Substitutions in a helical minibinder against Spo0M

The surface covered by the binder on sporulation-control protein Spo0M, from Bacillaceae, comprised a largely hydrophobic N-terminal helix, a tryptophan-bearing loop and an acidic patch. The structures and binding effects described here were inferred by computation, not observed in experiments.

Target sequence: MIKKMMSLLKIGSPRVDLVLKKHKLKRGESVTGAFYIEGGWVKQNIRRLECDLVKVFQGEVVETVDAVTTILMSHDIDAEGKTEFPFSYQLPVHLEPTNDFITYRLNTRLILEDDMNTFDHDEIVILKQKQKVKK

Starting binder, 68 residues: NSAAQRRYLRKIIRALLKKMSFAKALEVLYRALAKVAEREGYTDEEVKEIMAEIREEAEKVKAELEAQ

This is the structural model for those sequences.
């Protein structure tokens, strides 16, 4: 009952989507884009938005690399309303590049009232940097 | 958390009842339930139980609003 009620309530809840300008990035590069938030059935208060960078090894999250941003909102969003917040985050300079075993993901959460949360996930690719050999 | 979920449900119902009739509010909720039930594979008995819970909470909220 409770789990099935949660599925129903999520359909009528505000949604978040992080849209990045690009998904293939160098370590130390600034990742840019925007969060897009769309309201649900009724006007609701959004307490905050959280975004974390996580490291995924062989399909399992093994590390929260960084708490990328937290936006303390106390922001009312109207039914079916739309709002956006700019996103910018400088990647750590010492990240391991993406490979066959390691991937990275930005996990976004909208924190609503009464412990309701909605989620978005975005994979990014950390490019290898070749060391240029000089003569 | 059952208590937090019921509070959230009641907030949704309260907001719907401020802008539409009781019958219309139930219709919105029941249509959404039907979509979720089809997608998630709920049994007819599970759907009936959830519908009854939604109606019970909606009647409580309606009574609260009428008492104000």
């Amino acid at each position: 009952m409770i789990k099935k009620m949660m599925s129903l309530l999520k359909i009528g809840s505000p949604r978040v989507d992080l849209v990045l300008k690009k998904h293939k990035l160098k370590r130390g590069e600034s990742v840019t884009g925007a969060f897009y938030i769309e309201g649900g059935w009724v006007k609701q208060n959004i307490r905050r938005l959280e975004c974390d960078l996580v490291k995924v090894f062989q399909g399992e999250v093994v590390e929260t690399v960084d708490a990328v941003t937290t936006i303390l909102m106390s922001h009312d969003i109207d039914a079916e309303g739309k709002t956006e917040f700019p996103f910018s985050y400088q990647l750590p300079v010492h990240l391991e590049p993406t490979n066959d075993f390691i991937t990275y993901r930005l996990n976004t959460r909208l924190i609503l009232e009464d412990d309701m949360n909605t989620f978005d996930h975005d994979e990014i690719v950390i490019l290898k940097q070749k060391q240029k050999v000089k003569k | 958390n059952s208590a937090a979920q019921r509070r959230y449900l009641r907030k949704i119902i309260r907001a719907l009842l401020k802008k539409m009739s009781f019958a219309k509010a139930l219709e919105v909720l029941y249509r959404a339930l039907a979509k979720v039930a089809e997608r998630e594979g709920y049994t007819d008995e599970e759907v009936k139980e959830i519908m009854a819970e939604i109606r019970e909470e909606a009647e409580k909220v309606k009574a609260e609003l009428e008492a104000q």

Initially, binder helix 1 ran across all three regions. Helix 2 lay against target W41 and I11, while helix 3 and the preceding loop met the start of the target's helix.

1. The mutant carrying N1Y, R7Y and Y42H was predicted to associate less readily than the starting design. Binder R7 had formed a salt bridge with target D114, and binder Y42 had packed against target K4 and hydrogen-bonded to its backbone; N1 had no steady partner. Losing the charge pair may have mattered, but the mutant could not be placed reliably.

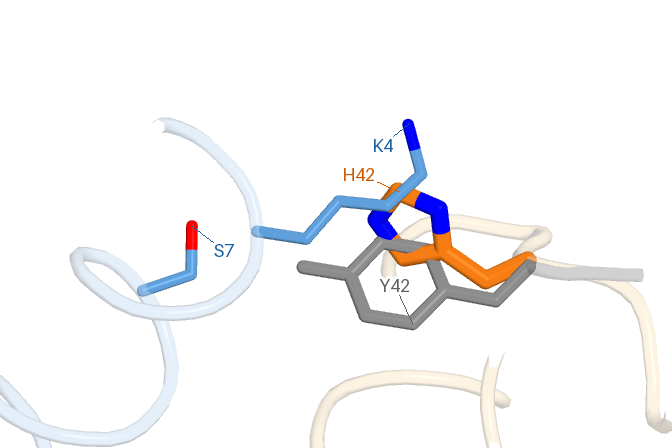
Y42H overlaid on the earlier pose, with the old side chain gray, the new one orange, and target K4 and S7 blue. Throughout, dashed lines are the polar contacts of just the one model drawn; the text counts only contacts that most of the models share.

2. With L29N, R39M and I50E, predicted binding worsened. Binder L29 had rested on target W41 and binder I50 on target M1 and K4, whereas R39 only grazed target I11. No dependable pose emerged, although making hydrophobic contact residues polar was a plausible cost.

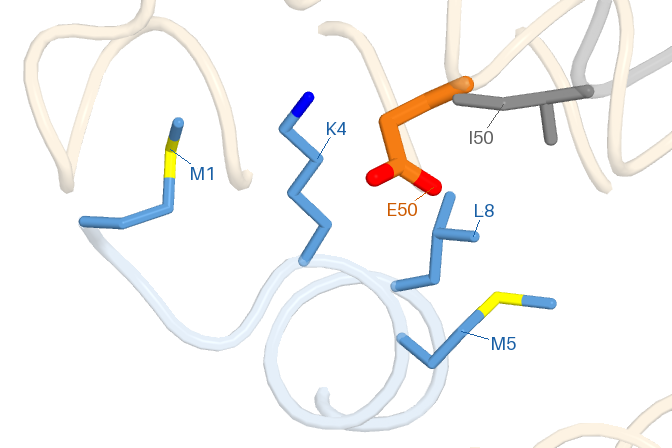
I50E beside target M1, K4, M5 and L8.

3. If tested, the combination of Q5F, I12F and L33F would be expected to fall behind the starting design. Binder Q5 had lain against target I2 and M6, while I12 and L33 made only marginal contact. The added rings may have crowded the interface, but their placement remained uncertain.

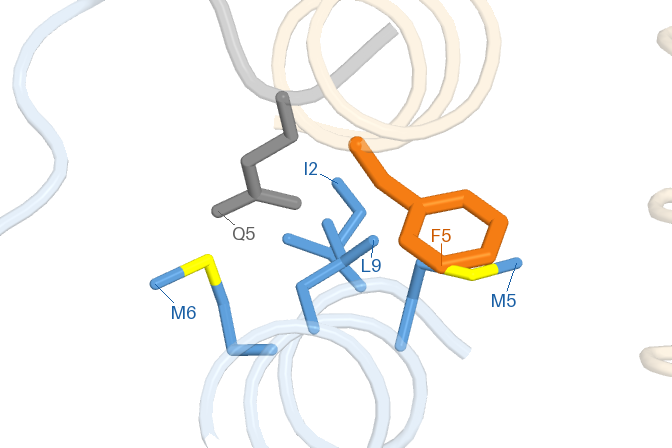
Q5F overlaid on the earlier pose, near target I2, M5, M6 and L9.

4. For L29Y, the computed change in binding was negligible, and the starting design was retained. The leucine had contacted target W41; without a trustworthy pose, it was unclear whether tyrosine did likewise.

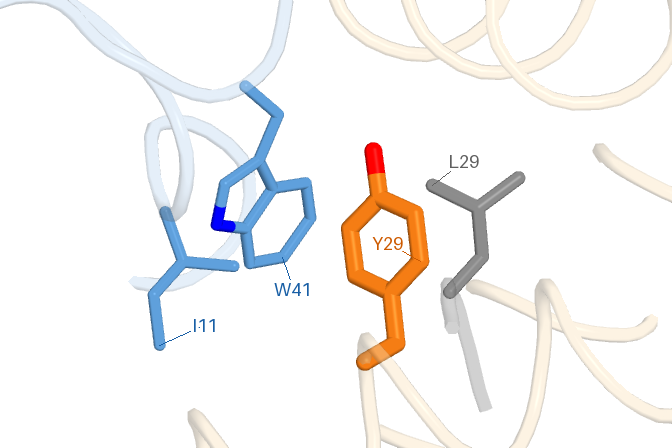
L29Y beside target I11 and W41.

5. The L29F mutant was predicted to associate far more readily, and became the best design so far. Phenylalanine kept the contact with target W41, and binder I54 gained one with target M5. An aromatic ring probably suited the tryptophan better than leucine did, while the tyrosine result suggested that a hydroxyl cancelled this advantage.

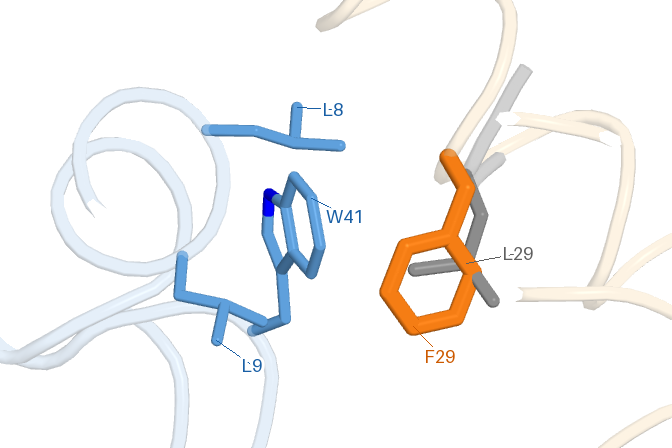
L29F beside target L8, L9 and W41.

6. With A4R and E57Q, modelled binding improved, and both were carried forward. Binder A4 had touched target D115, and arginine reached D114 as well, bringing positive charge to the acidic patch. Binder Q5 also gained contact with target L9 and lost it with M6. Position 57 had no steady contact in either form, making A4R the likelier contributor, though it was not isolated.

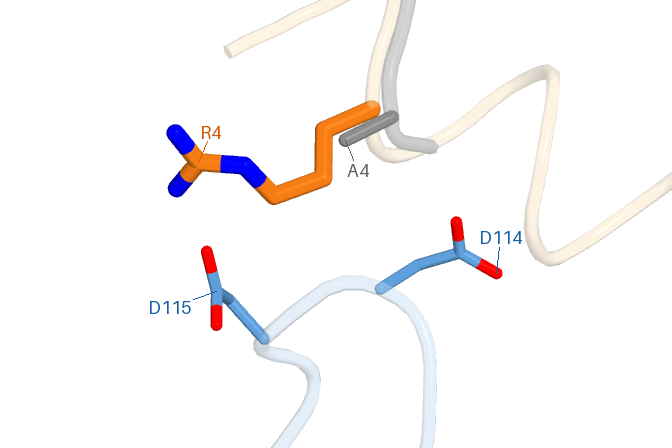
A4R beside target D114 and D115.

7. In a test, Y8M would be expected to trail the best design so far by a wide margin. Binder Y8 had packed against target L9 and M116 and hydrogen-bonded to target S13 and Q44. Methionine gave no reliable pose, presumably because it offered neither the ring nor the hydroxyl.

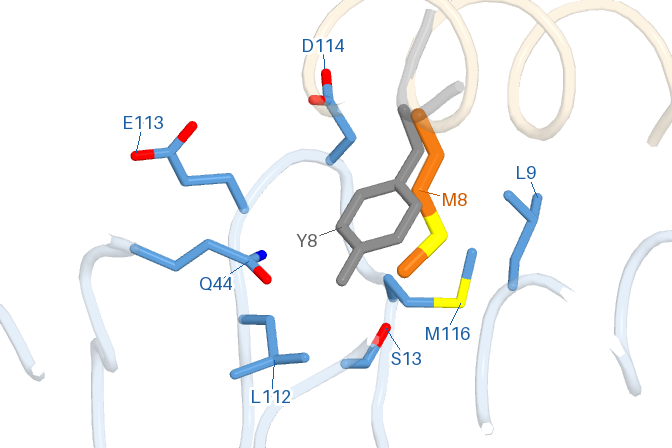
Y8M overlaid on the earlier pose, with target residues including L9, S13, Q44 and M116.

8. Together, Q5Y, R7H and I12Y produced a large decrease in computed binding. Both new tyrosines found partners, Y5 on the target's helix and Y12 around target L9, G12, W41 and V42. However, binder H7 lost the salt bridge to target D114, and binder Y8 lost its hydrogen bonds and its contact with target L9. Y12 now bonded to target S13, suggesting that it had displaced Y8.

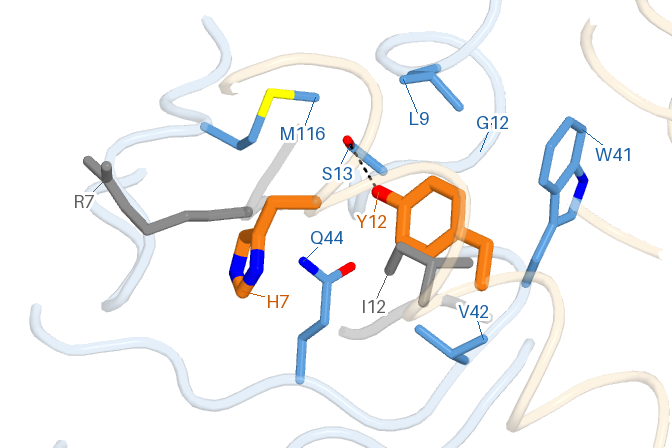
I12Y and R7H, with target residues including L9, S13, W41 and Q44.

9. The Y42W mutant was predicted to associate about as readily as the best design so far, and was not adopted. The larger ring stayed on target K4 and also reached S7, an extension that apparently added little.

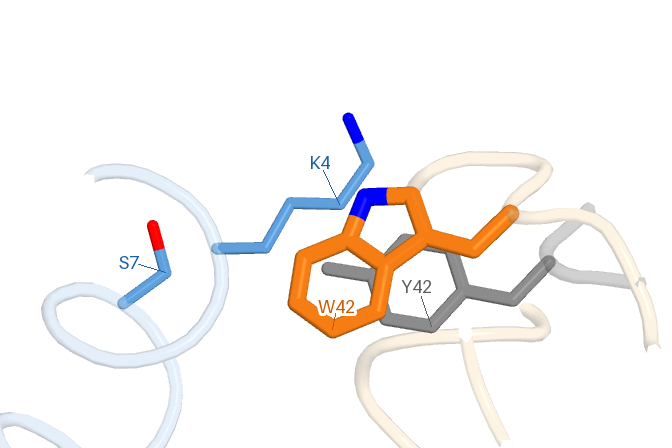
Y42W beside target K4 and S7.

10. In the case of L33E and E46Y, predicted binding weakened. Binder E33 largely withdrew from target L8, a hydrophobic neighbour ill suited to a carboxylate. Binder Y46 still lay against target K4 but could not preserve the salt bridge. Either loss might have been responsible, and the contacts of binder Q5 shifted too.

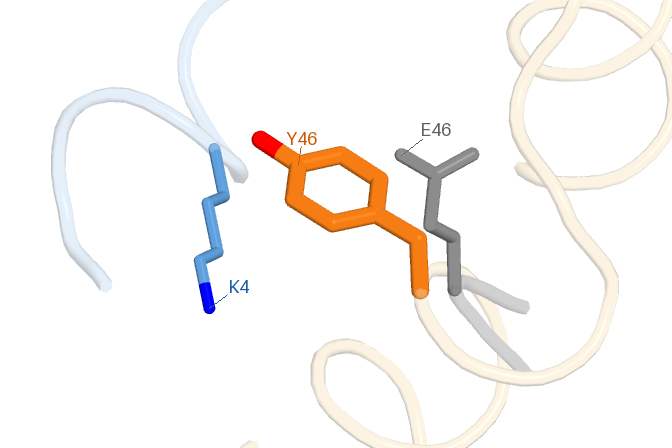
E46Y beside target K4.

11. Were K11P and K19M tested together, they would be expected to finish far behind the best design so far. Binder K11 had formed salt bridges with target E113 and D114, and K19 had hydrogen-bonded to the backbone of target W41. Neither replacement could supply those interactions, and proline may have distorted helix 1; the pose was unresolved.

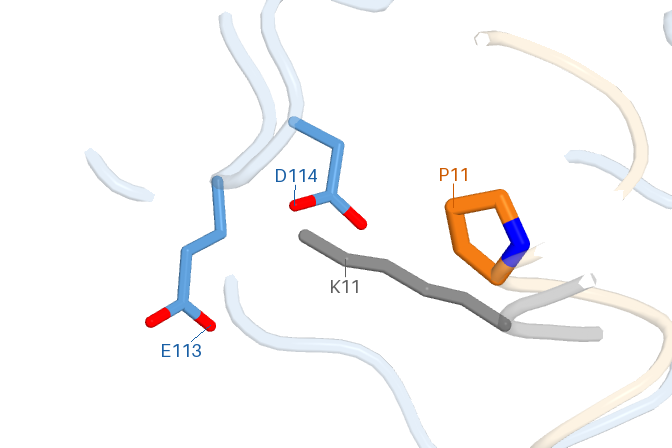
K11P beside target E113 and D114.

12. For Q5L, A15G and E49D, the computed change in binding was an increase, and all three were kept. Binder L5 gave up glutamine's hydrogen bond to the backbone of target I2 but nestled among target I2, M5, M6 and L9. Binder G15 retained little contact with target V42, and position 49 remained peripheral. Elsewhere, binder Y8, L9 and L16 gained packing, while K11 lost some. Leucine's hydrophobic fit was the likeliest explanation, although no mutant isolated it.

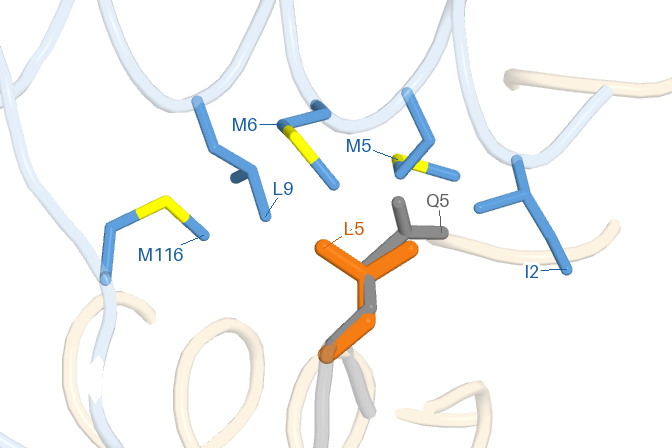
Q5L beside target I2, M5, M6, L9 and M116.

13. The mutant with R4A and Y8Q was predicted to associate far less readily than the best design so far. Alanine removed the salt bridge that binder R4 by then made with target D115. Binder Q8 preserved the hydrogen bonds to target S13 and Q44, but neither it nor binder I12 packed against Q44 any longer. The lost charge, the lost ring or both could have accounted for the decline.

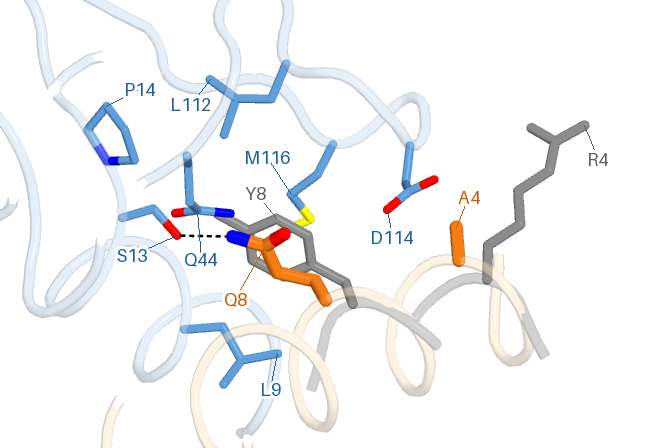
Y8Q and R4A, with target residues including L9, S13, Q44, D114 and M116.

14. With K11E, R14E and Y42L, modelled binding deteriorated. Binder E11 exchanged the salt bridges to target E113 and D114 for a presumably repulsive approach to D114. Position 14 had no steady contact before or after, and binder L42 stayed against target K4.

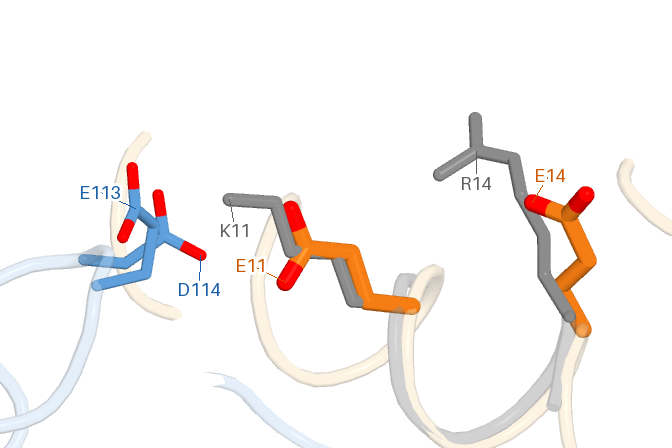
K11E and R14E beside target E113 and D114.

15. If tested, K19N with I50E would be expected to fall far short of the best design so far. Binder K19 had reached the backbone of target W41, and I50 had sat against target M1, K4 and M5. No credible pose was found, but asparagine may have been too short, and glutamate, as in mutant 2, too polar.

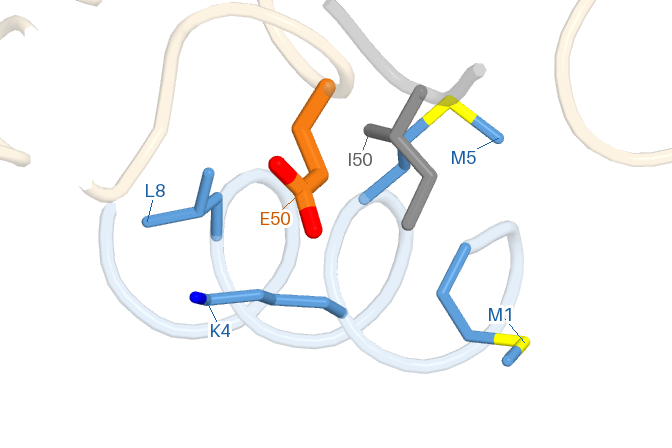
I50E among target M1, K4, M5 and L8.

16. K11E and Y42L gave a decrease in computed binding relative to the best design so far. Binder E11 only brushed target E113, leaving no salt bridge, while L42 again contacted target K4. R14E was therefore unnecessary for a decline. Charge reversal at position 11 was the probable cause, though Y42L could not be excluded.

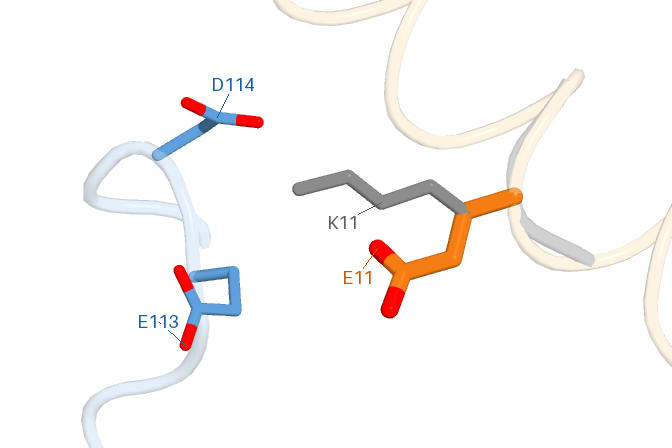
K11E beside target E113 and D114.

The best design overall was mutant 12, which carried A4R, Q5L, A15G, L29F, E49D and E57Q. Its interface was modelled with confidence, and it was predicted to bind far better than the starting design.

Final sequence: NSARLRRYLRKIIRGLLKKMSFAKALEVFYRALAKVAEREGYTDEEVKDIMAEIREQAEKVKAELEAQ

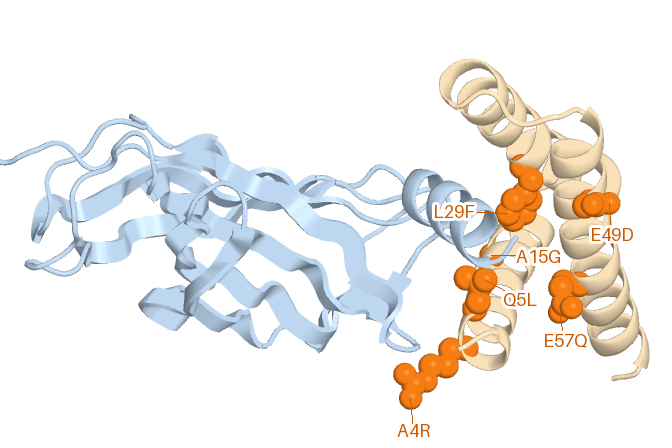
The final complex, with the target pale blue, the binder pale orange and the side chains that differ from the start as orange spheres.

Overall, the predictions favored positive side chains at binder positions 4, 7 and 11, facing target E113, D114 and D115, and tyrosine at position 8, bonded to target S13 and Q44. Against target W41 they favored phenylalanine at position 29, the only gain traced to a single substitution. The target's helix appeared best matched by aliphatic residues at binder positions 5, 33 and 50. Binder K19 and E46 supplied polar contacts that seemed worth keeping, although they were changed only in combination.

The predictions disfavored methionine at position 8, along with combinations that removed positive charge opposite the acidic patch, put proline in helix 1, set glutamate against the hydrophobic helix face, or introduced aromatic rings at positions 5 and 12.